# Replacements in a minibinder against HypA

The target was the bacterial hydrogenase maturation nickel metallochaperone HypA.

Target sequence: MHEGCSGSFETGRQIVDKVRMMGFSSQFMPVPLQVKCGQCGKEFEMETFEASCTQCGSVHGVTPCHAFDPESVMNAGVGY

Starting binder sequence: PPSPAIARLMALARLLILLKIAKKYLKKIGIDMEERLDKIEEKAENMSEEEIEEAWRDVVKEVRKKIKEKEKEQN

Here is the predicted structure of the unmutated complex.
Amino acid sequence: MHEGCSGSFETGRQIVDKVRMMGFSSQFMPVPLQVKCGQCGKEFEMETFEASCTQCGSVHGVTPCHAFDPESVMNAGVGY
Amino acid sequence: PPSPAIARLMALARLLILLKIAKKYLKKIGIDMEERLDKIEEKAENMSEEEIEEAWRDVVKEVRKKIKEKEKEQN
Repeated sequence: MHEGCSGSFETGRQIVDKVRMMGFSSQFMPVPLQVKCGQCGKEFEMETFEASCTQCGSVHGVTPCHAFDPESVMNAGVGY
Repeated sequence: PPSPAIARLMALARLLILLKIAKKYLKKIGIDMEERLDKIEEKAENMSEEEIEEAWRDVVKEVRKKIKEKEKEQN
């Protein structure tokens, strides 16, 4: 069992907090990512380091060092 | 809001991070923009906040254009 994979000790909220603290929330990523919402499963496009699911509004974030990997995008939840 | 000097320093720090991740990614996928990104990095310390933000927007536009061109060549 590979429990030490990315994100096991950092929650989606912690990732979004980092993105906000670094000032990247509204910053465009070099390439938009096609992401599956961690809350409702809707596929949506992220253009910025923080974005919300187009269906349920759940907040998602990814840090700059992982910004090209859709699997690194983390769900922080609706209303965060 | 932060003072103009602080806002500029924050924008500069973000630009340097963004240039680093773009160089790594573009090299990985075979798109050569390293010289252009290096020139922006050299000039960045003398750029205003507005120039920094515009420079990044221009990079994003060029990256998306080059990716689209690369996809056409593979068809």

All structures and binding effects described here were computed, not measured.

## A13G and I40V

The binder received A13G and I40V, and predicted binding improved. Neither position, in helices 1 and 2 respectively, held a lasting target contact before or after, so contacts did not explain the gain. This design became the parent sequence.

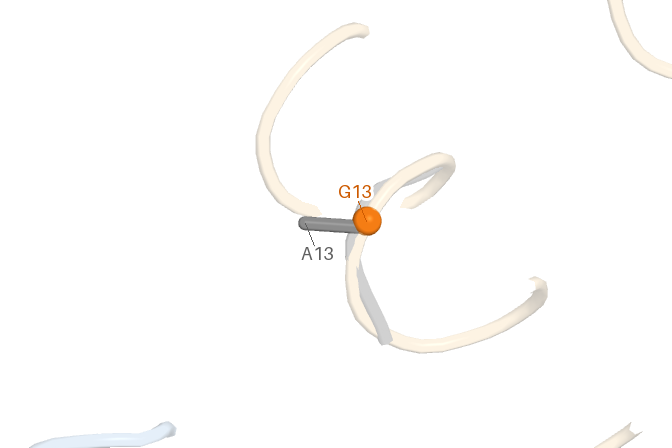
A13G, with the old side chain gray and the new one orange; target residues, blue in close-ups, were too distant to draw. Dashes in these pictures mark polar contacts in a single prediction; the text goes by what most predictions agree on, which may be fewer bonds.

## A22V and K43E

The design with A22V and K43E was classed as enhancing predicted affinity. V22, like the smaller alanine, rested against target P30, while position 43 stayed off the interface. Binder R14 gained a hydrogen bond to the target backbone at M22, as did R64 at M29 and P30. Binder I21 lost target P30, and Y25 lost V31. The new bonds may have outweighed the lost packing. Both replacements were kept.

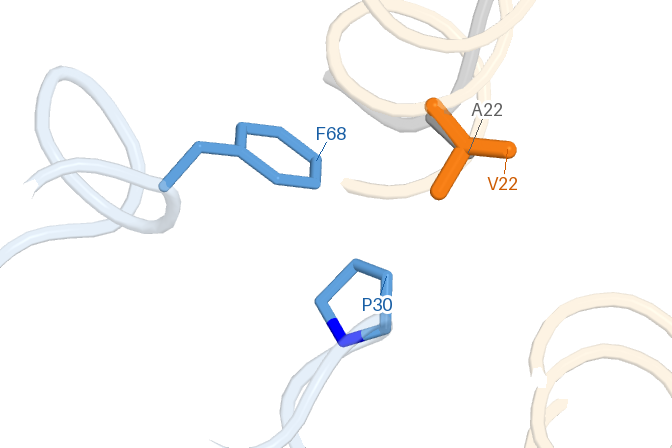
A22V beside target P30 and F68.

## I21Q and R64E

Evaluating I21Q with R64E gave a looser predicted binder than the parent sequence. Q21 retained target P64 but traded F68 for C65. E64 lost the arginine's backbone hydrogen bonds, its contact with target P32 and its salt bridge to E47. Binder R14 switched its hydrogen bond from target M22 to Q27. A polar group on a nonpolar patch and an acid near E47 were both plausible costs. The pair was dropped.

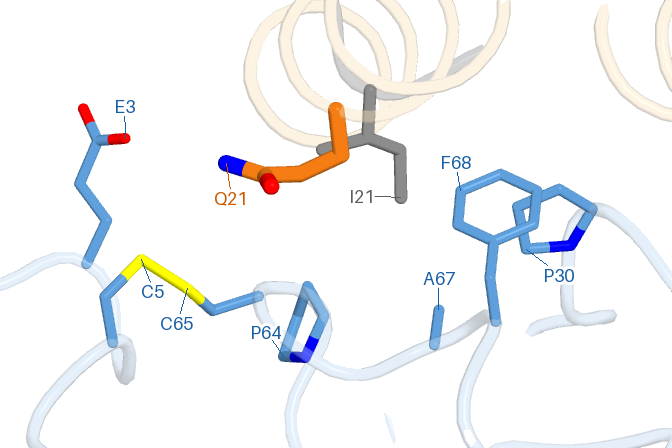
I21Q among target residues including P64, C65 and F68.

## R14Q and R64K

In modelled binding, the R14Q and R64K design was impaired. Q14 stayed against target F24 and hydrogen-bonded to the backbone of G23 instead of M22. K64 preserved the target P32 contact and E47 salt bridge but lost both backbone bonds. Arginine's broad hydrogen-bonding tip may have mattered at either position. The parent sequence stood.

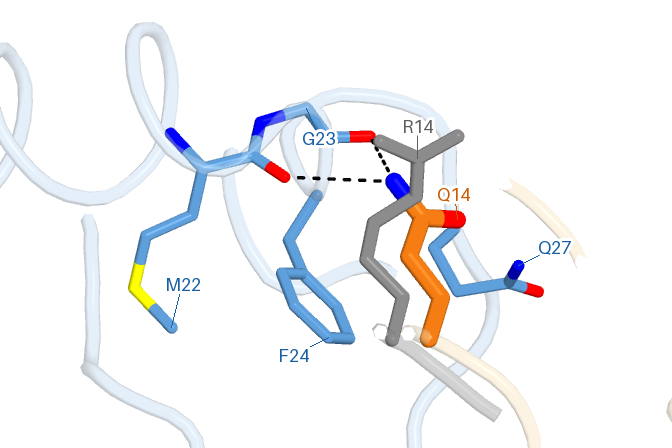
R14Q with target M22, G23, F24 and Q27.

## K20R, I21V and V22T

Together, K20R, I21V and V22T were predicted to strengthen binding. R20, like the lysine, made no steady target contact. V21 added target C65 to P64 and F68, while T22 only grazed P30 and F68, where valine had packed against P30. Binder R64 lost its bond to the target P30 backbone. These shifts offered no clear explanation, and no single replacement could be credited. All three entered the parent sequence.

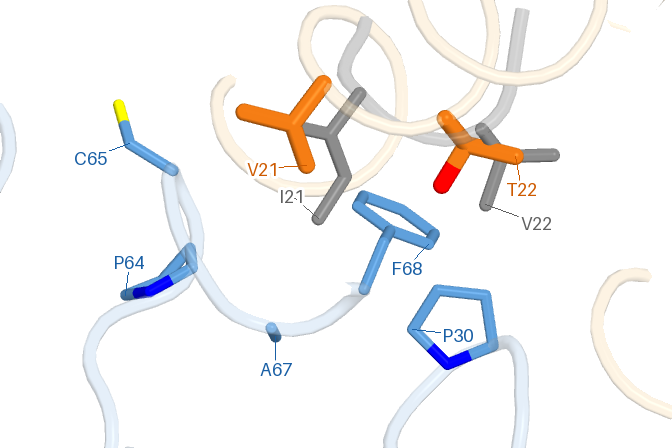
I21V and V22T near target P30, P64, C65, A67 and F68.

## I17W and R64N

The replacements I17W and R64N brought essentially no change in predicted binding. W17 kept target F24 and P64 and exchanged M1 and H2 for M22 and C65. N64 gave up target P32 and the E47 salt bridge but hydrogen-bonded to the P30 backbone. Either the bridge was dispensable or the new contacts compensated. Neither replacement was kept.

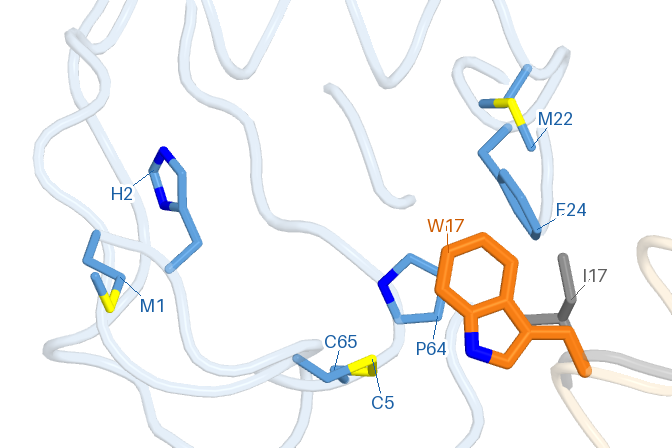
I17W among target residues including M22, F24, P64 and C65.

## E54Q and E71R

The E54Q and E71R design was classed as neutral for predicted affinity. Both helix 3 positions lacked steady target contacts before and after, which probably left the more positive charge little to act on. Binder L18 picked up target P64. The parent sequence was retained.

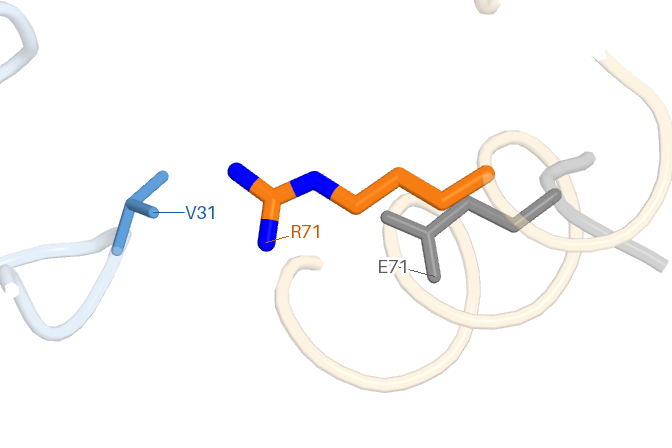
E71R near target V31.

## V21I and K39R

With V21I and K39R, the binder was predicted to hold about as tightly as the parent sequence. The restored isoleucine met target P64 and F68 but lost C65, suggesting that this contact counted for little. Position 39 remained off the interface. Neither replacement was adopted.

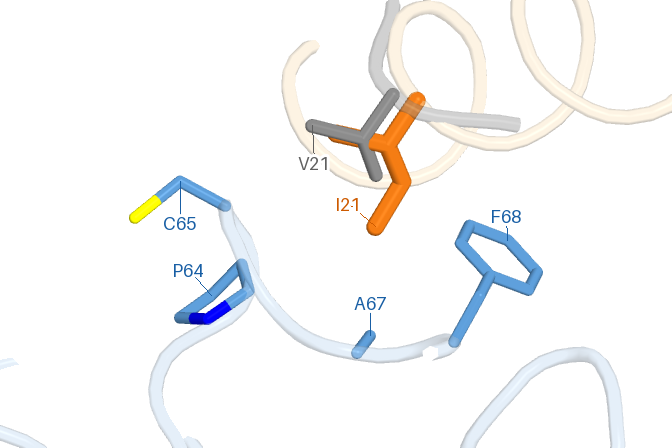
V21I with target P64, C65, A67 and F68.

## W56F and V63I

Predicted binding was severely impaired by W56F with V63I. Binder W56 had lain against target Q27 and P30 and donated a hydrogen bond to the F28 backbone. Phenylalanine, with no ring NH, kept only P30. I63 brushed target P30, as valine had, and also V31. Losing the tryptophan's contacts without substitutes was the likely cost, though V63I could have contributed. The design was discarded.

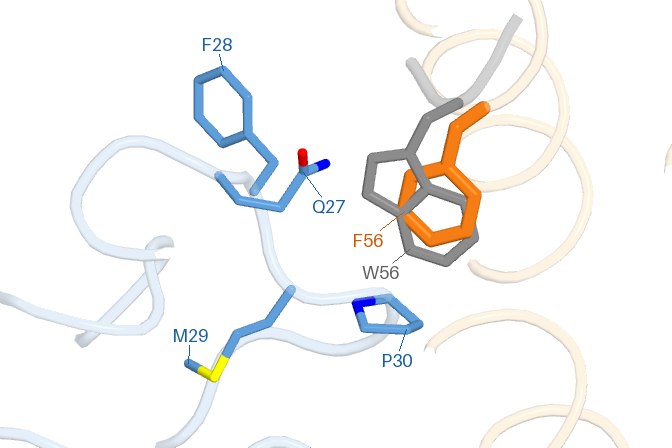
W56F beside target Q27, F28, M29 and P30.

## V21I and K66A

Introducing V21I and K66A left computed binding about as it was. I21 again lost target C65, and position 66 had no steady contact with either side chain. Binder T22 settled against target P30, and R64 regained its bond to that residue's backbone, without evident benefit. The parent sequence stayed.

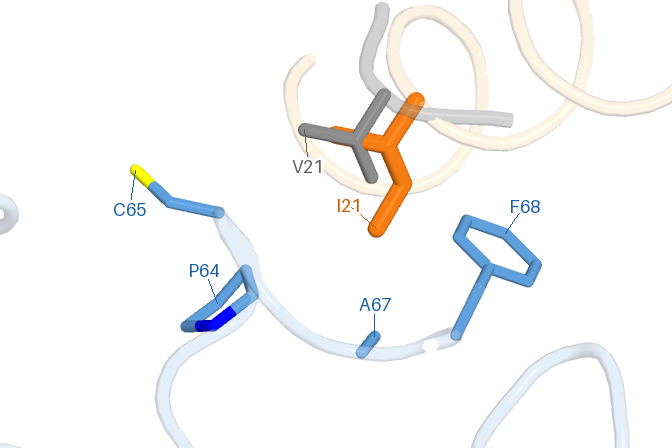
V21I facing target P64, C65, A67 and F68.

## V21I and T22A

The binder received V21I and T22A, and predicted binding declined. I21 kept target P64 but moved from C65 and F68 to P30 and F49. A22 still grazed target P30 but no longer F68. Since V21I had been tolerated in other pairings, T22A or the combination seemed responsible, perhaps because both positions left F68. The pair was rejected.

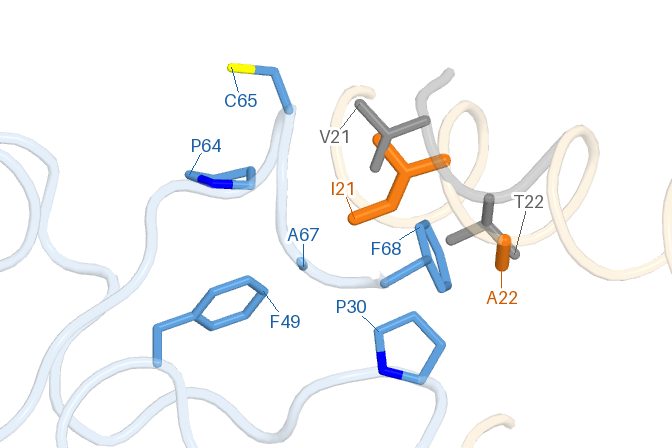
V21I and T22A among target residues including P30, F49, P64 and F68.

## I17N, T22E and I67F

The design with I17N, T22E and I67F was classed as greatly reducing predicted affinity. Binder I17 had covered target M1, H2, F24 and P64, whereas the polar asparagine merely skimmed F24. E22 pressed closer to target P30, and F67 closer to V31, while binder R14 lost its bond to target M22. Lost hydrophobic packing and a charge against proline were both plausible causes. None was carried forward.

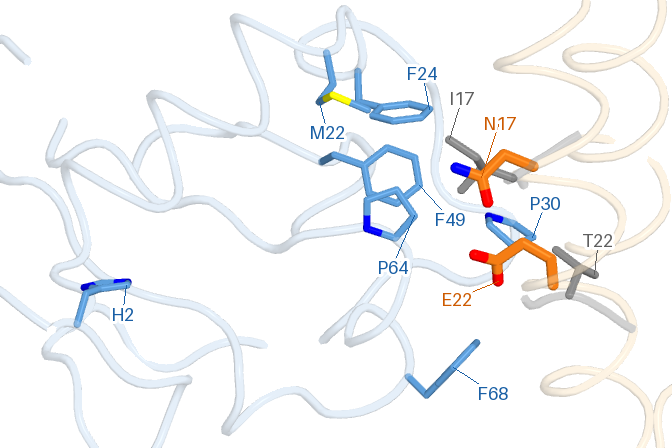
I17N and T22E with target residues including F24, P30 and P64.

## D32P, E35P and K65R

Evaluating D32P, E35P and K65R gave a predicted binder about as tight as the parent sequence. None of these positions engaged the target before or after. Proline restricts the backbone, but was apparently tolerated at loop position 32 and nearby in helix 2. The replacements were not kept.

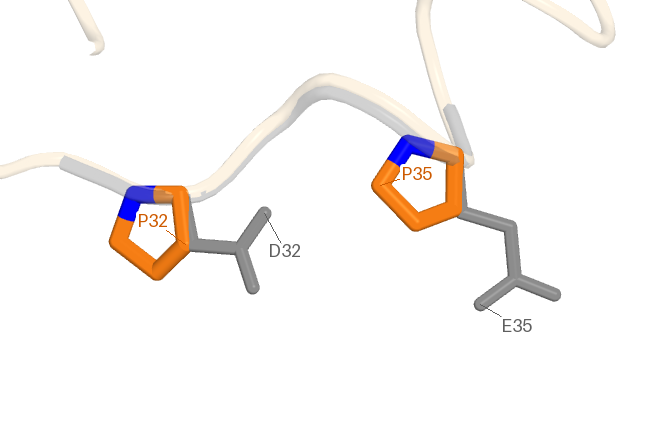
D32P and E35P, with no target residue near enough to draw.

## W56F and R57F

In modelled binding, the W56F and R57F design was essentially unchanged. F56 lost target P30 and the F28 backbone bond, but this time kept Q27 and reached F24. F57 lay against target F28, as arginine had. Binder L18 shifted from target F24 and F49 to P30, and V60 gained M29. This repacking may have offset the loss of tryptophan. The parent sequence remained.

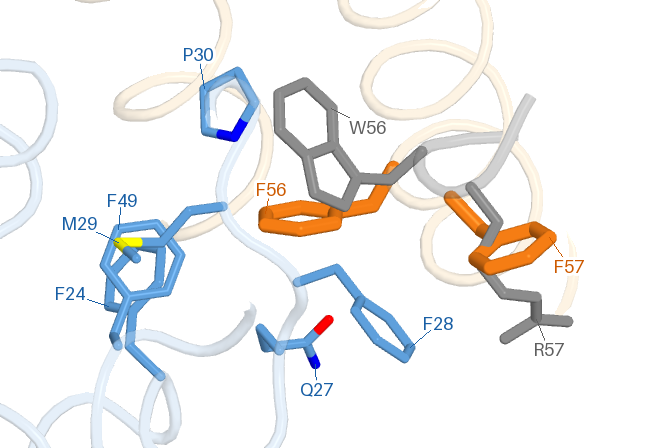
W56F and R57F with target residues including F24, Q27, F28 and P30.

## E41A, N46G and K65R

Together, E41A, N46G and K65R left predicted binding much as it was. Neither the old nor the new side chains held a target contact. Binder R64 recovered its bond to the target P30 backbone, again with no apparent gain. The design was set aside.

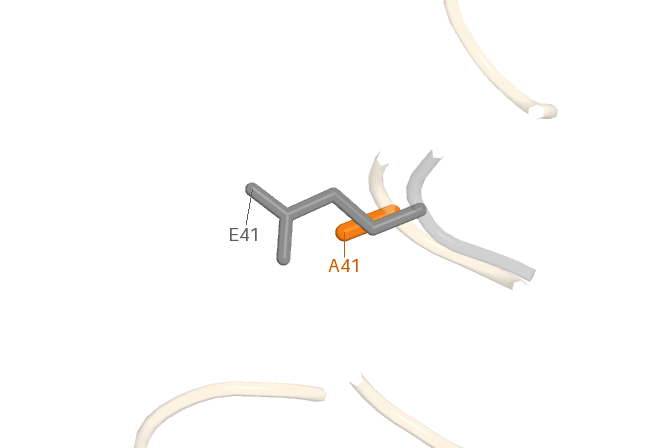
E41A, with no target residue within drawing distance.

## V21I, V60I and V63L

The replacements V21I, V60I and V63L produced no appreciable change in predicted binding. I21 lost target C65, and I60 kept target F28 but lost P30, which L63 now contacted more fully than valine had. Binder R14 lost its bond to target M22, and R64 its salt bridge to E47, suggesting that neither was essential here. The parent sequence was kept.

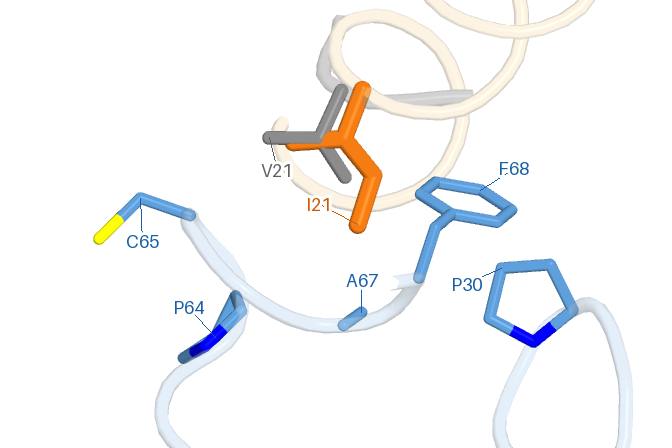
V21I near target P30, P64, C65, A67 and F68.

## Final design

The best design carried A13G, K20R, I21V, A22T (by way of valine), I40V and K43E. It was predicted to bind far better than the starting binder, with a confidently modelled interface.

Final sequence: PPSPAIARLMALGRLLILLRVTKKYLKKIGIDMEERLDKVEEEAENMSEEEIEEAWRDVVKEVRKKIKEKEKEQN

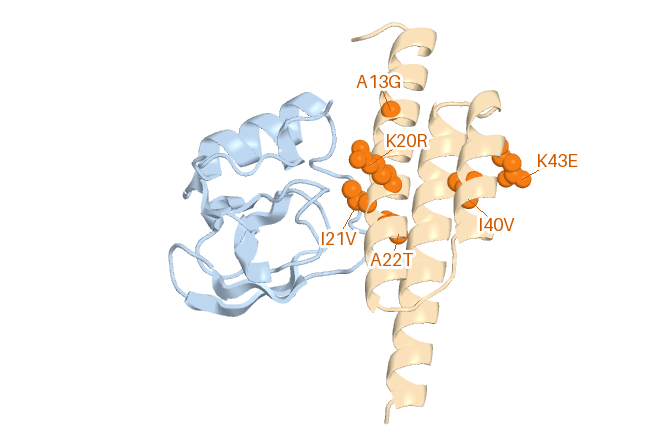
The final complex, with the target pale blue, the binder pale orange and side chains that differ from the start as orange spheres.

## What the predictions favored

The predictions favored nonpolar side chains from binder helices 1 and 3 against the target's phenylalanines and prolines. Replacements always came in groups, so preferences at single positions remained inferences.

In helix 1, binder I17 and L18 covered target F24, while V21 and Y25 met F68. Position 17 appeared to need a sizeable hydrophobic residue, position 21 accepted valine or isoleucine, and threonine was favored at 22. In helix 3, binder W56, R57 and V60 engaged the target stretch from Q27 to P30. Tryptophan, offering both packing and a hydrogen bond, was the safer choice at 56, where phenylalanine held up only alongside R57F. Arginines at binder 14 and 64 supplied polar contacts, although asparagine at 64 was tolerated with I17W.

The predictions argued against designs with polar residues at binder 17 or 21, glutamate at 22 or 64, or the pairs R14Q with R64K, V21I with T22A, and especially W56F with V63I.